Scientist: The target is YqfC, a sporulation protein from an unclassified Candidatus Epulonipiscium, or possibly one domain of it. The binder is a nanobody.

Target sequence: MKKRLTQSGLSNMFKNFTSSIDGVNEAIIGLPLITITGSEDIRIENFSSIVEYSQNIIRLKTKSGIVSIVGENLLAKSMNQEAIVIKGKISGVSLK

Starting nanobody: QVQLVESGGGLVQAGGSLRLSCAASGFTFSSNLMHWYRQAPGKEREWVAAIDSSGSSTHYADSVKGRFTISRDNAKNTVYLQMNSLKPEDTAVYYCNVGIFGRYGPDRQYWGQGTQVTVSA

Here is the predicted structure of the unmutated complex.
Amino acid sequence: MKKRLTQSGLSNMFKNFTSSIDGVNEAIIGLPLITITGSEDIRIENFSSIVEYSQNIIRLKTKSGIVSIVGENLLAKSMNQEAIVIKGKISGVSLK
Amino acid sequence: QVQLVESGGGLVQAGGSLRLSCAASGFTFSSNLMHWYRQAPGKEREWVAAIDSSGSSTHYADSVKGRFTISRDNAKNTVYLQMNSLKPEDTAVYYCNVGIFGRYGPDRQYWGQGTQVTVSA
């Protein structure tokens, strides 16, 4: 027997398909996006403020809580209102 | 050749205000983040505030948030720290700082010689 999909069911299917294919979902819901390039650069997107900044630890406030970067010789290379790029020897990243 | 020169420190009563300046030269000031740090006697140097290259994004240590304001004037190659509602705990030497990132050479930090801020009870 032929079963028709409701408009709600089709909308959910498109949402699931879209979020599984690209990273638009993290931009839509504002979660922090953390990108580590090798052992030298870490980029944190969708942060709201720097709450601690030193060569050994940098703490960032985000929608998901405090992101802590632990390491040596940590320096902010660049930032704007949405993102910060930190360079240094990274030994740990924690999310709390 | 990078030079950072702080000024504006002094002795002030608790509750008072001071404005610090840091004159910068020897690098492209308008392309770099600037920071203020401070160091009290017998303590480690601690971060106070940061400002992005355009001046549109500012950040503060919790201990100074709401009392201190970092700003910059890219035409004058100067970064400022307005310090209001000063407390004895703010007594320190204040330093301005820049990190410069080399494409093929080492990354370097540069510091000024500092300016003394003393807050009396």

Where does it sit?

Colleague: On a patch of strands and adjoining loops. All structures and outcomes here are computed predictions, with no assay behind them. Numbering runs sequentially along each chain, without an antibody scheme.

The binder's His35, Tyr37 and Trp47 meet target Tyr53, while its CDR2 lies against the target's Phe47, Ser49, Ile50 and Met79 to Gln81. Leu33 in CDR1 touches target Ser78 and Met79, and CDR3 covers target Leu75 to Lys77 and Lys87. Each variant is compared with the parent, the best design so far.

Scientist: In which direction does D52N/S57N push predicted binding?

Colleague: Sharply downward. In the parent's CDR2, Asp52 rests on target Met79, and Ser57 on target Asn80 and Gln81. The swaps remove a charge and enlarge a polar side chain, but the variant has no reliable pose to show why that hurts.

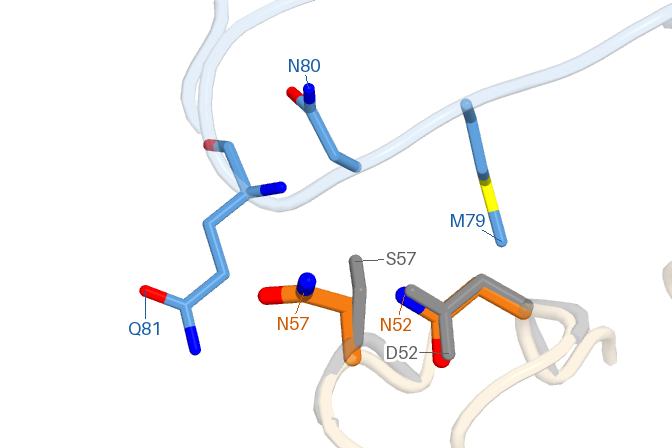
D52N/S57N is overlaid on the parent's pose near target Met79, Asn80 and Gln81, with old side chains gray, new ones orange and target residues blue. In every panel, a dashed line is a polar contact in that particular model; a bond that most other predictions lack is treated as absent in the text.

Scientist: How does D52N/Y104G look for binding?

Colleague: Poor; predicted binding deteriorates greatly, and the pose is uncertain. Besides altering the residue beside target Met79, this removes the binder's Tyr104 ring, which has no stable target contact. Glycine might loosen CDR3, though the swaps cannot be separated.

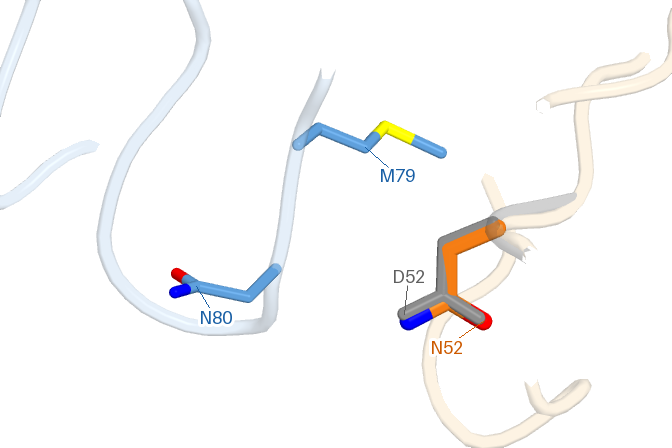
D52N is overlaid on the parent's pose beside target Met79 and Asn80.

Scientist: Is S57N/G99P a gain-of-affinity change?

Colleague: No, predicted affinity is about unchanged, so the parent stays. The binder's Asn57 keeps target Asn80 but loses Gln81. In CDR3, Pro99 reaches target Leu75 where glycine had no lasting contact, and binder Leu33 adds target Ala76 and Lys77. Gains and losses may cancel.

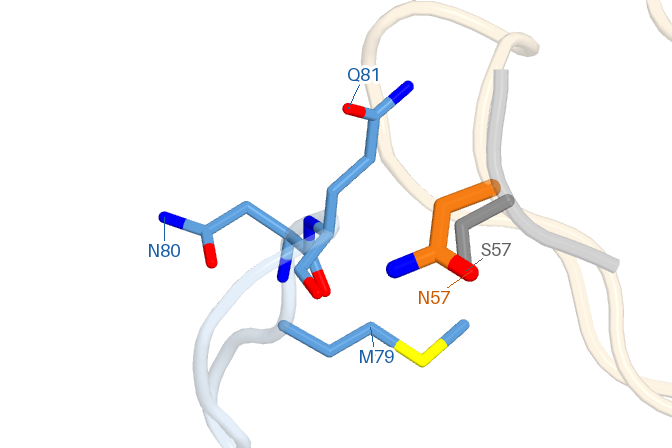
S57N is shown with target Met79, Asn80 and Gln81.

Scientist: Which direction does binding move with S56G/H59W?

Colleague: Far downward in the prediction, with no dependable pose. The parent's Ser56 makes a backbone hydrogen bond to target Gln81. Its His59, also in CDR2, fits against target Phe47, Ser49, Ile50 and Met79 and hydrogen-bonds to the Ile50 backbone. Tryptophan may be too large there, and glycine may slacken the loop.

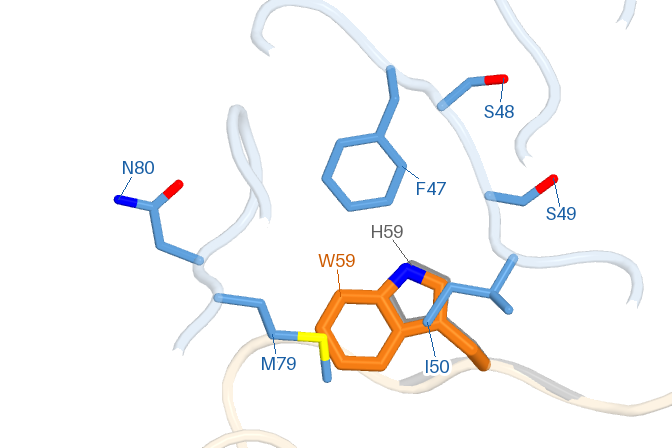
H59W is overlaid on the parent's pose among target Phe47, Ser49, Ile50 and Met79.

Scientist: Which way does L33R/A50L push it?

Colleague: Predicted binding falls steeply, and no clear pose emerges. The binder's Leu33 lies on target Ser78 and Met79, and its Ala50 in CDR2 just grazes Met79. A long charged residue and a bulkier hydrophobic one could crowd that methionine.

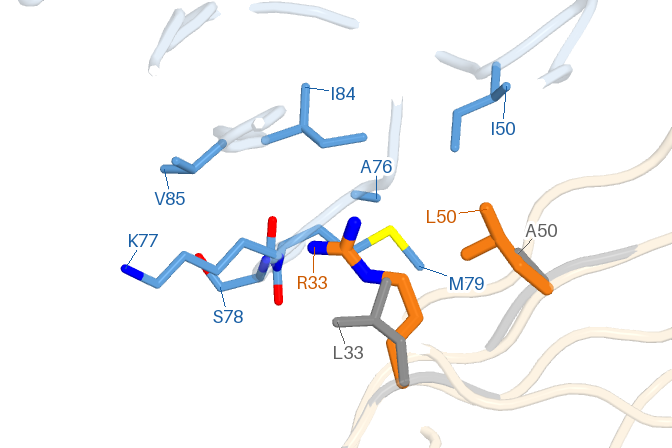
L33R/A50L is overlaid on the parent's pose near target Ile50, Ser78 and Met79.

Scientist: How does L33H/S57L look?

Colleague: Poor, with much weaker predicted binding and an unresolved pose. It puts a polar ring where the binder's leucine meets target Met79, and a greasy side chain where its serine meets the polar target Asn80 and Gln81. Either could be a mismatch.

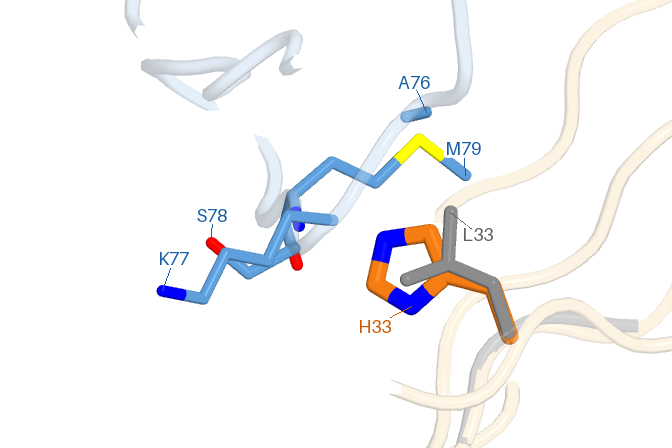
L33H is overlaid on the parent's pose along target Ala76 to Met79.

Scientist: Does D52N/G99P gain affinity?

Colleague: Yes, predicted affinity improves, and this becomes the parent. The binder's Asn52 still rests on target Met79 and now hydrogen-bonds to its backbone; an amide can donate a hydrogen bond, which charged aspartate cannot. Pro99 contacts target Leu75, and binder Leu33 adds target Ala76. Since D52N fares badly in two other pairings and G99P brings no gain with S57N, the benefit seems to depend on the combination.

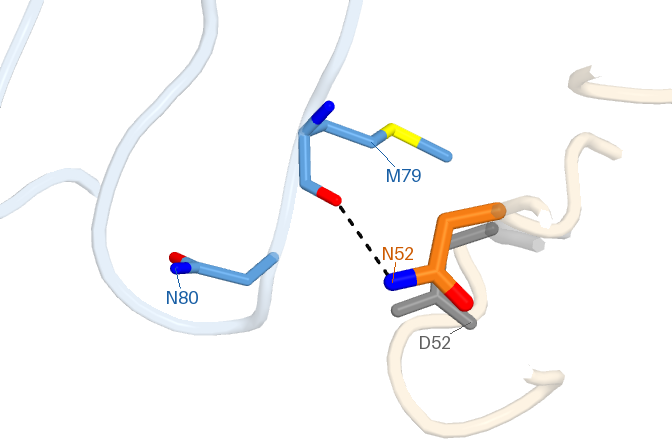
D52N is shown with target Met79 and Asn80.

Scientist: Where does binding move with H35Y/H59E?

Colleague: Far downward, by prediction, without a trustworthy pose. The binder's His35 in CDR1 sits against target Tyr53, where a larger ring may not fit. Glutamate at binder position 59 would replace a ring with a negative charge in largely hydrophobic surroundings.

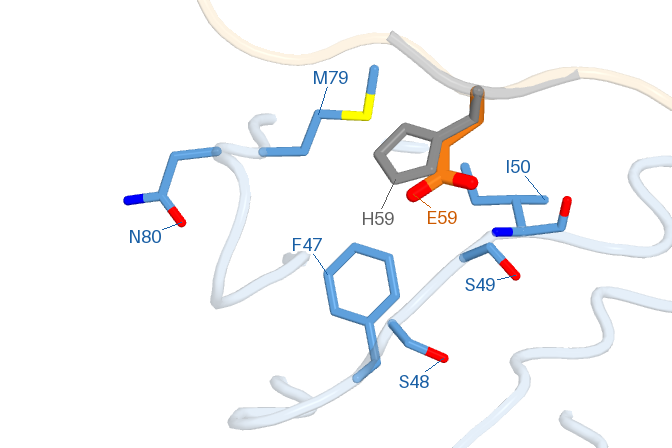
H59E is overlaid on the parent's pose among target Phe47, Ser49, Ile50 and Met79.

Scientist: In which direction does L33P/H35Y push binding?

Colleague: Strongly downward in the model, again with no settled pose. The parent's Leu33 spans target Ala76, Ser78 and Met79; proline is shorter and constrains the backbone. H35Y, facing target Tyr53, is shared with the previous variant, making it suspect but not proven responsible.

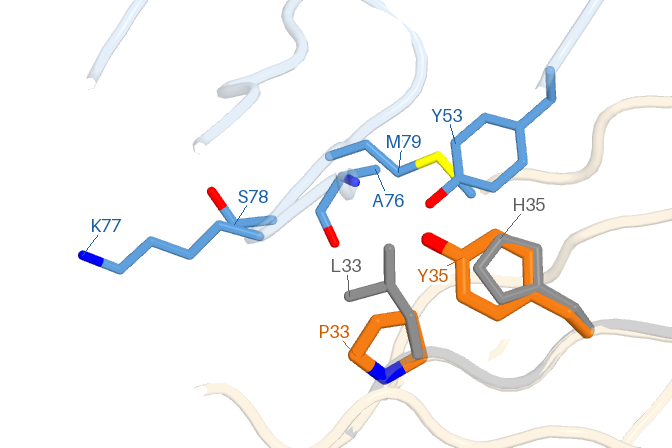
L33P/H35Y is overlaid on the parent's pose near target Tyr53 and Ala76 to Met79.

Scientist: How does S57N/G102Y look for binding?

Colleague: Promising: predicted binding improves, and both swaps carry forward. The contacts don't explain it. The binder's Asn57 still touches target Asn80 but loses the hydrogen bond that serine makes to that residue's backbone in the parent. Binder Ser56 also loses its bond to target Gln81. Neither glycine nor tyrosine at CDR3 position 102 holds a target contact, though replacing glycine might steady the loop.

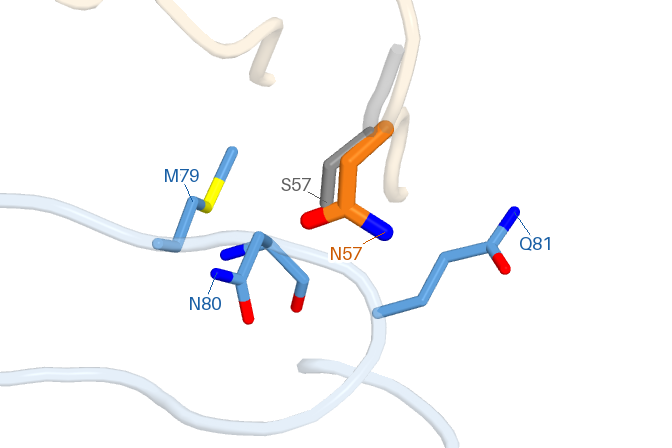
S57N is shown beside target Met79, Asn80 and Gln81.

Scientist: Is S53D/R103E a gain-of-affinity pair?

Colleague: Yes, predicted affinity rises, making this the parent. Neither binder position, 53 in CDR2 or 103 in CDR3, steadily touches the target before or after. The added negative charge might complement the target's lysines at a distance, but that is only an inference.

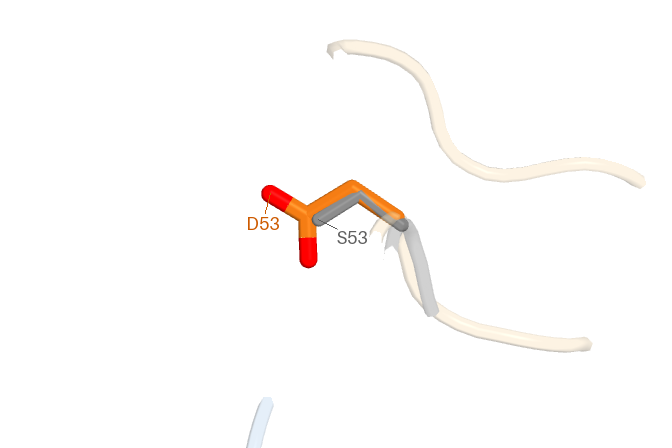
S53D is shown with no target residue close enough to draw.

Scientist: Which direction does binding move with L33H/D107Y?

Colleague: Steeply downward in the prediction. The parent's Leu33 covers target Ala76 through Met79; histidine bonds to the Ala76 backbone but loses Ser78. In CDR3, Asp107's salt bridge with target Lys87 goes, and tyrosine instead touches target Leu75 and bonds to the target's Asn73 backbone. Binder Asn57 gains a bond to target Gln81, but binder Asn52 loses its bond to target Met79, and binder His59 its contact there. The new bonds apparently cannot compensate.

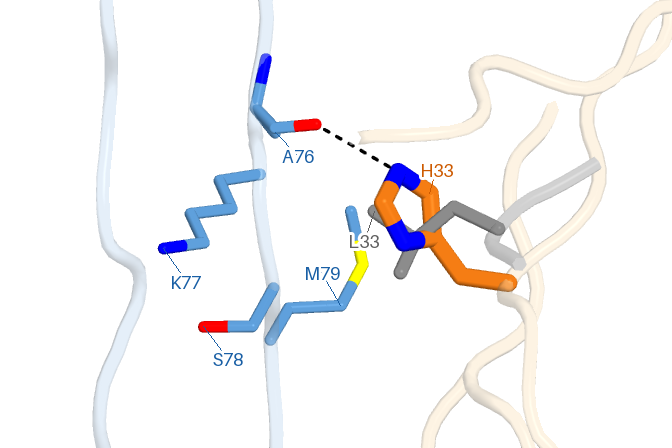
L33H is shown along target Ala76 to Met79.

Scientist: Which way does H59R/D107S push binding?

Colleague: Well downward, as modelled. The binder's Arg59 keeps target Phe47, Ile50 and Met79, but loses Ser49 and trades the Ile50 backbone bond for bonds to the Ser48 and Asn80 backbones. Binder Ser107 merely brushes target Leu75 and cannot form the Lys87 salt bridge. Either loss could matter.

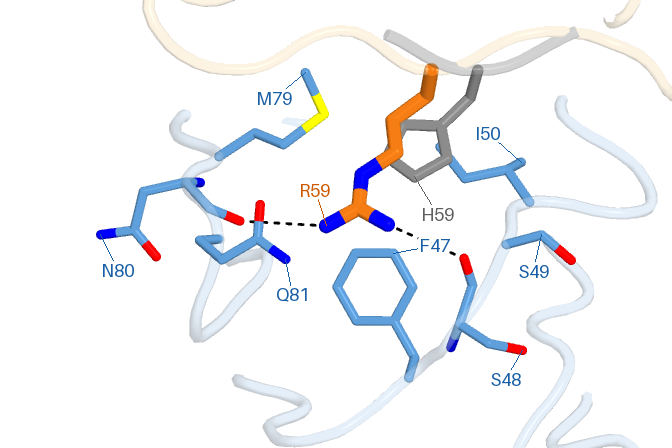
H59R is shown among target Phe47 to Ile50, Met79 and Asn80.

Scientist: How does I51Y/F101Q look?

Colleague: Poor; predicted binding drops greatly, and the placement is uncertain. The parent's Phe101 in CDR3 lies across target Leu75, Ala76, Lys77 and Lys87. Its ring suits those nonpolar groups and lysine stems, probably better than glutamine does. Binder Ile51 only skims target Met79, though tyrosine there could disturb CDR2.

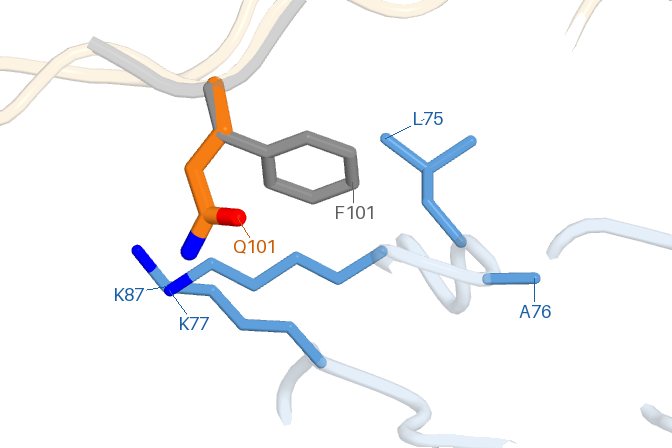
F101Q is overlaid on the parent's pose beside target Leu75, Ala76, Lys77 and Lys87.

Scientist: Does L33N/D107T gain affinity?

Colleague: No, it greatly reduces predicted affinity and leaves no convincing pose. Asparagine offers less nonpolar surface than the binder's leucine to target Ala76 through Met79, and threonine lacks aspartate's charge for target Lys87. Both plausibly contribute.

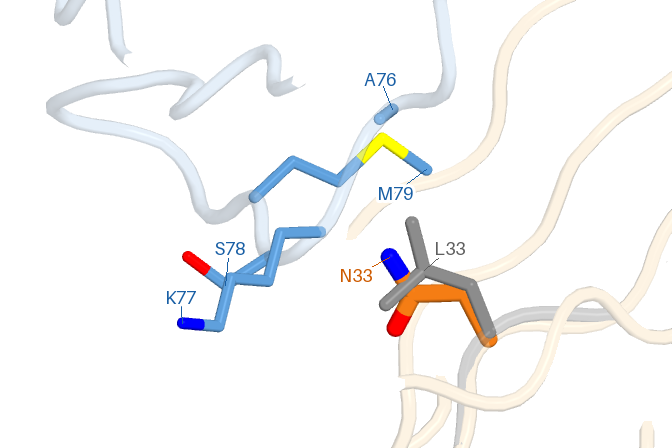
L33N is overlaid on the parent's pose along target Ala76 to Met79.

Scientist: Where does binding move with H59F/F101A?

Colleague: Far downward, the prediction says. The binder's Phe59 touches target Phe47, Ile50, Met79 and Asn80, but loses Ser49 and cannot make histidine's hydrogen bond. Binder Ala101 hardly reaches target Leu75 and Lys77. Elsewhere, binder Tyr37 bonds to the target's Tyr53 backbone and binder Asp62 pairs with target Lys61, while binder Leu33, Asn52 and Gln109 each lose a contact. The interface seems to shift without making up its losses.

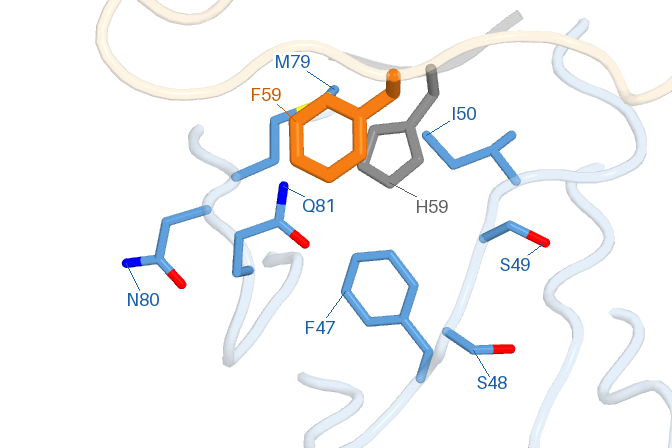
H59F is shown among target Phe47, Ile50, Met79 and Asn80.

Scientist: In which direction does N57Y/D107W push binding?

Colleague: Sharply downward in the model. The binder's Tyr57 extends from target Asn80 to Met79 and Gln81, and its Trp107 touches target Glu40, Lys87 and Gly88, but the salt bridge is gone. Broader contact apparently does not replace the charge pair, though tyrosine may carry its own cost.

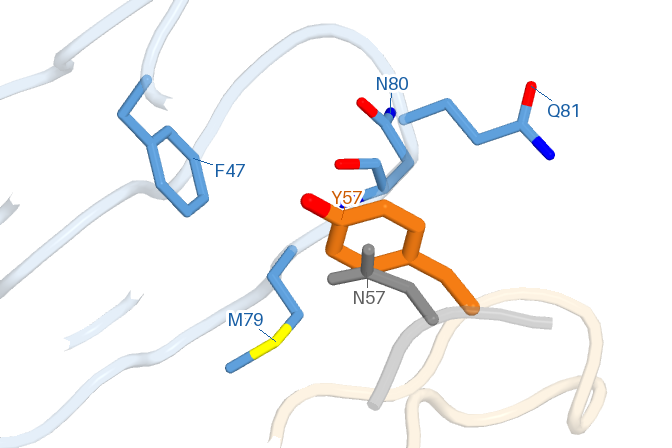
N57Y is shown with target Phe47, Met79, Asn80 and Gln81.

Scientist: Which design comes out best overall?

Colleague: The one carrying D52N/S53D/S57N/G99P/G102Y/R103E. Its predicted binding is far better than the start's, and its modelled interface is confident.

Final sequence: QVQLVESGGGLVQAGGSLRLSCAASGFTFSSNLMHWYRQAPGKEREWVAAINDSGSNTHYADSVKGRFTISRDNAKNTVYLQMNSLKPEDTAVYYCNVPIFYEYGPDRQYWGQGTQVTVSA

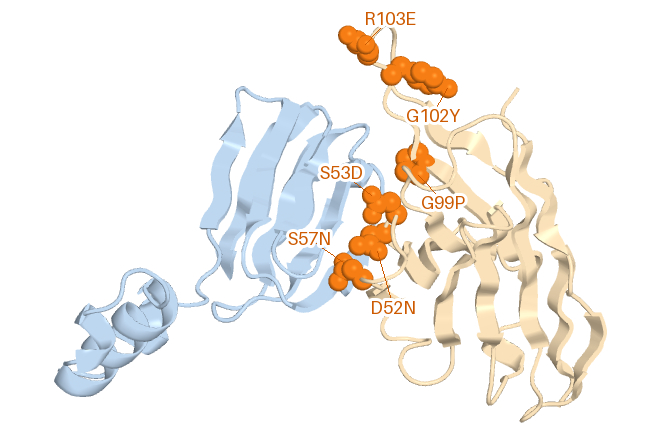
The whole final complex shows the target in pale blue and the binder in pale orange, with side chains that differ from the start as orange spheres.

Scientist: What does this target want from a binder?

Colleague: The predictions favor keeping the binder's core contacts: hydrophobic Leu33 along target Ala76 to Met79, His59 combining a compact ring with a hydrogen bond to target Ile50, aromatic Phe101 across target Leu75 to Lys77, and acidic Asp107 opposite target Lys87. Binder His35 stays against target Tyr53, beside the untested framework residues Tyr37 and Trp47.

Around that core, they favor binder Asn52 at the target's Met79 backbone together with Pro99 on target Leu75, and a modest polar residue at binder position 57. Tyr102, Asp53 and Glu103 accompany predicted gains without steady target contact.

They disfavor polar residues or proline at binder position 33, tyrosine at 35, replacing His59, losing the ring at 101 or the charge at 107, and mistaking extra contacts for better binding. Because every swap comes paired with another, each of these single-position preferences remains an inference.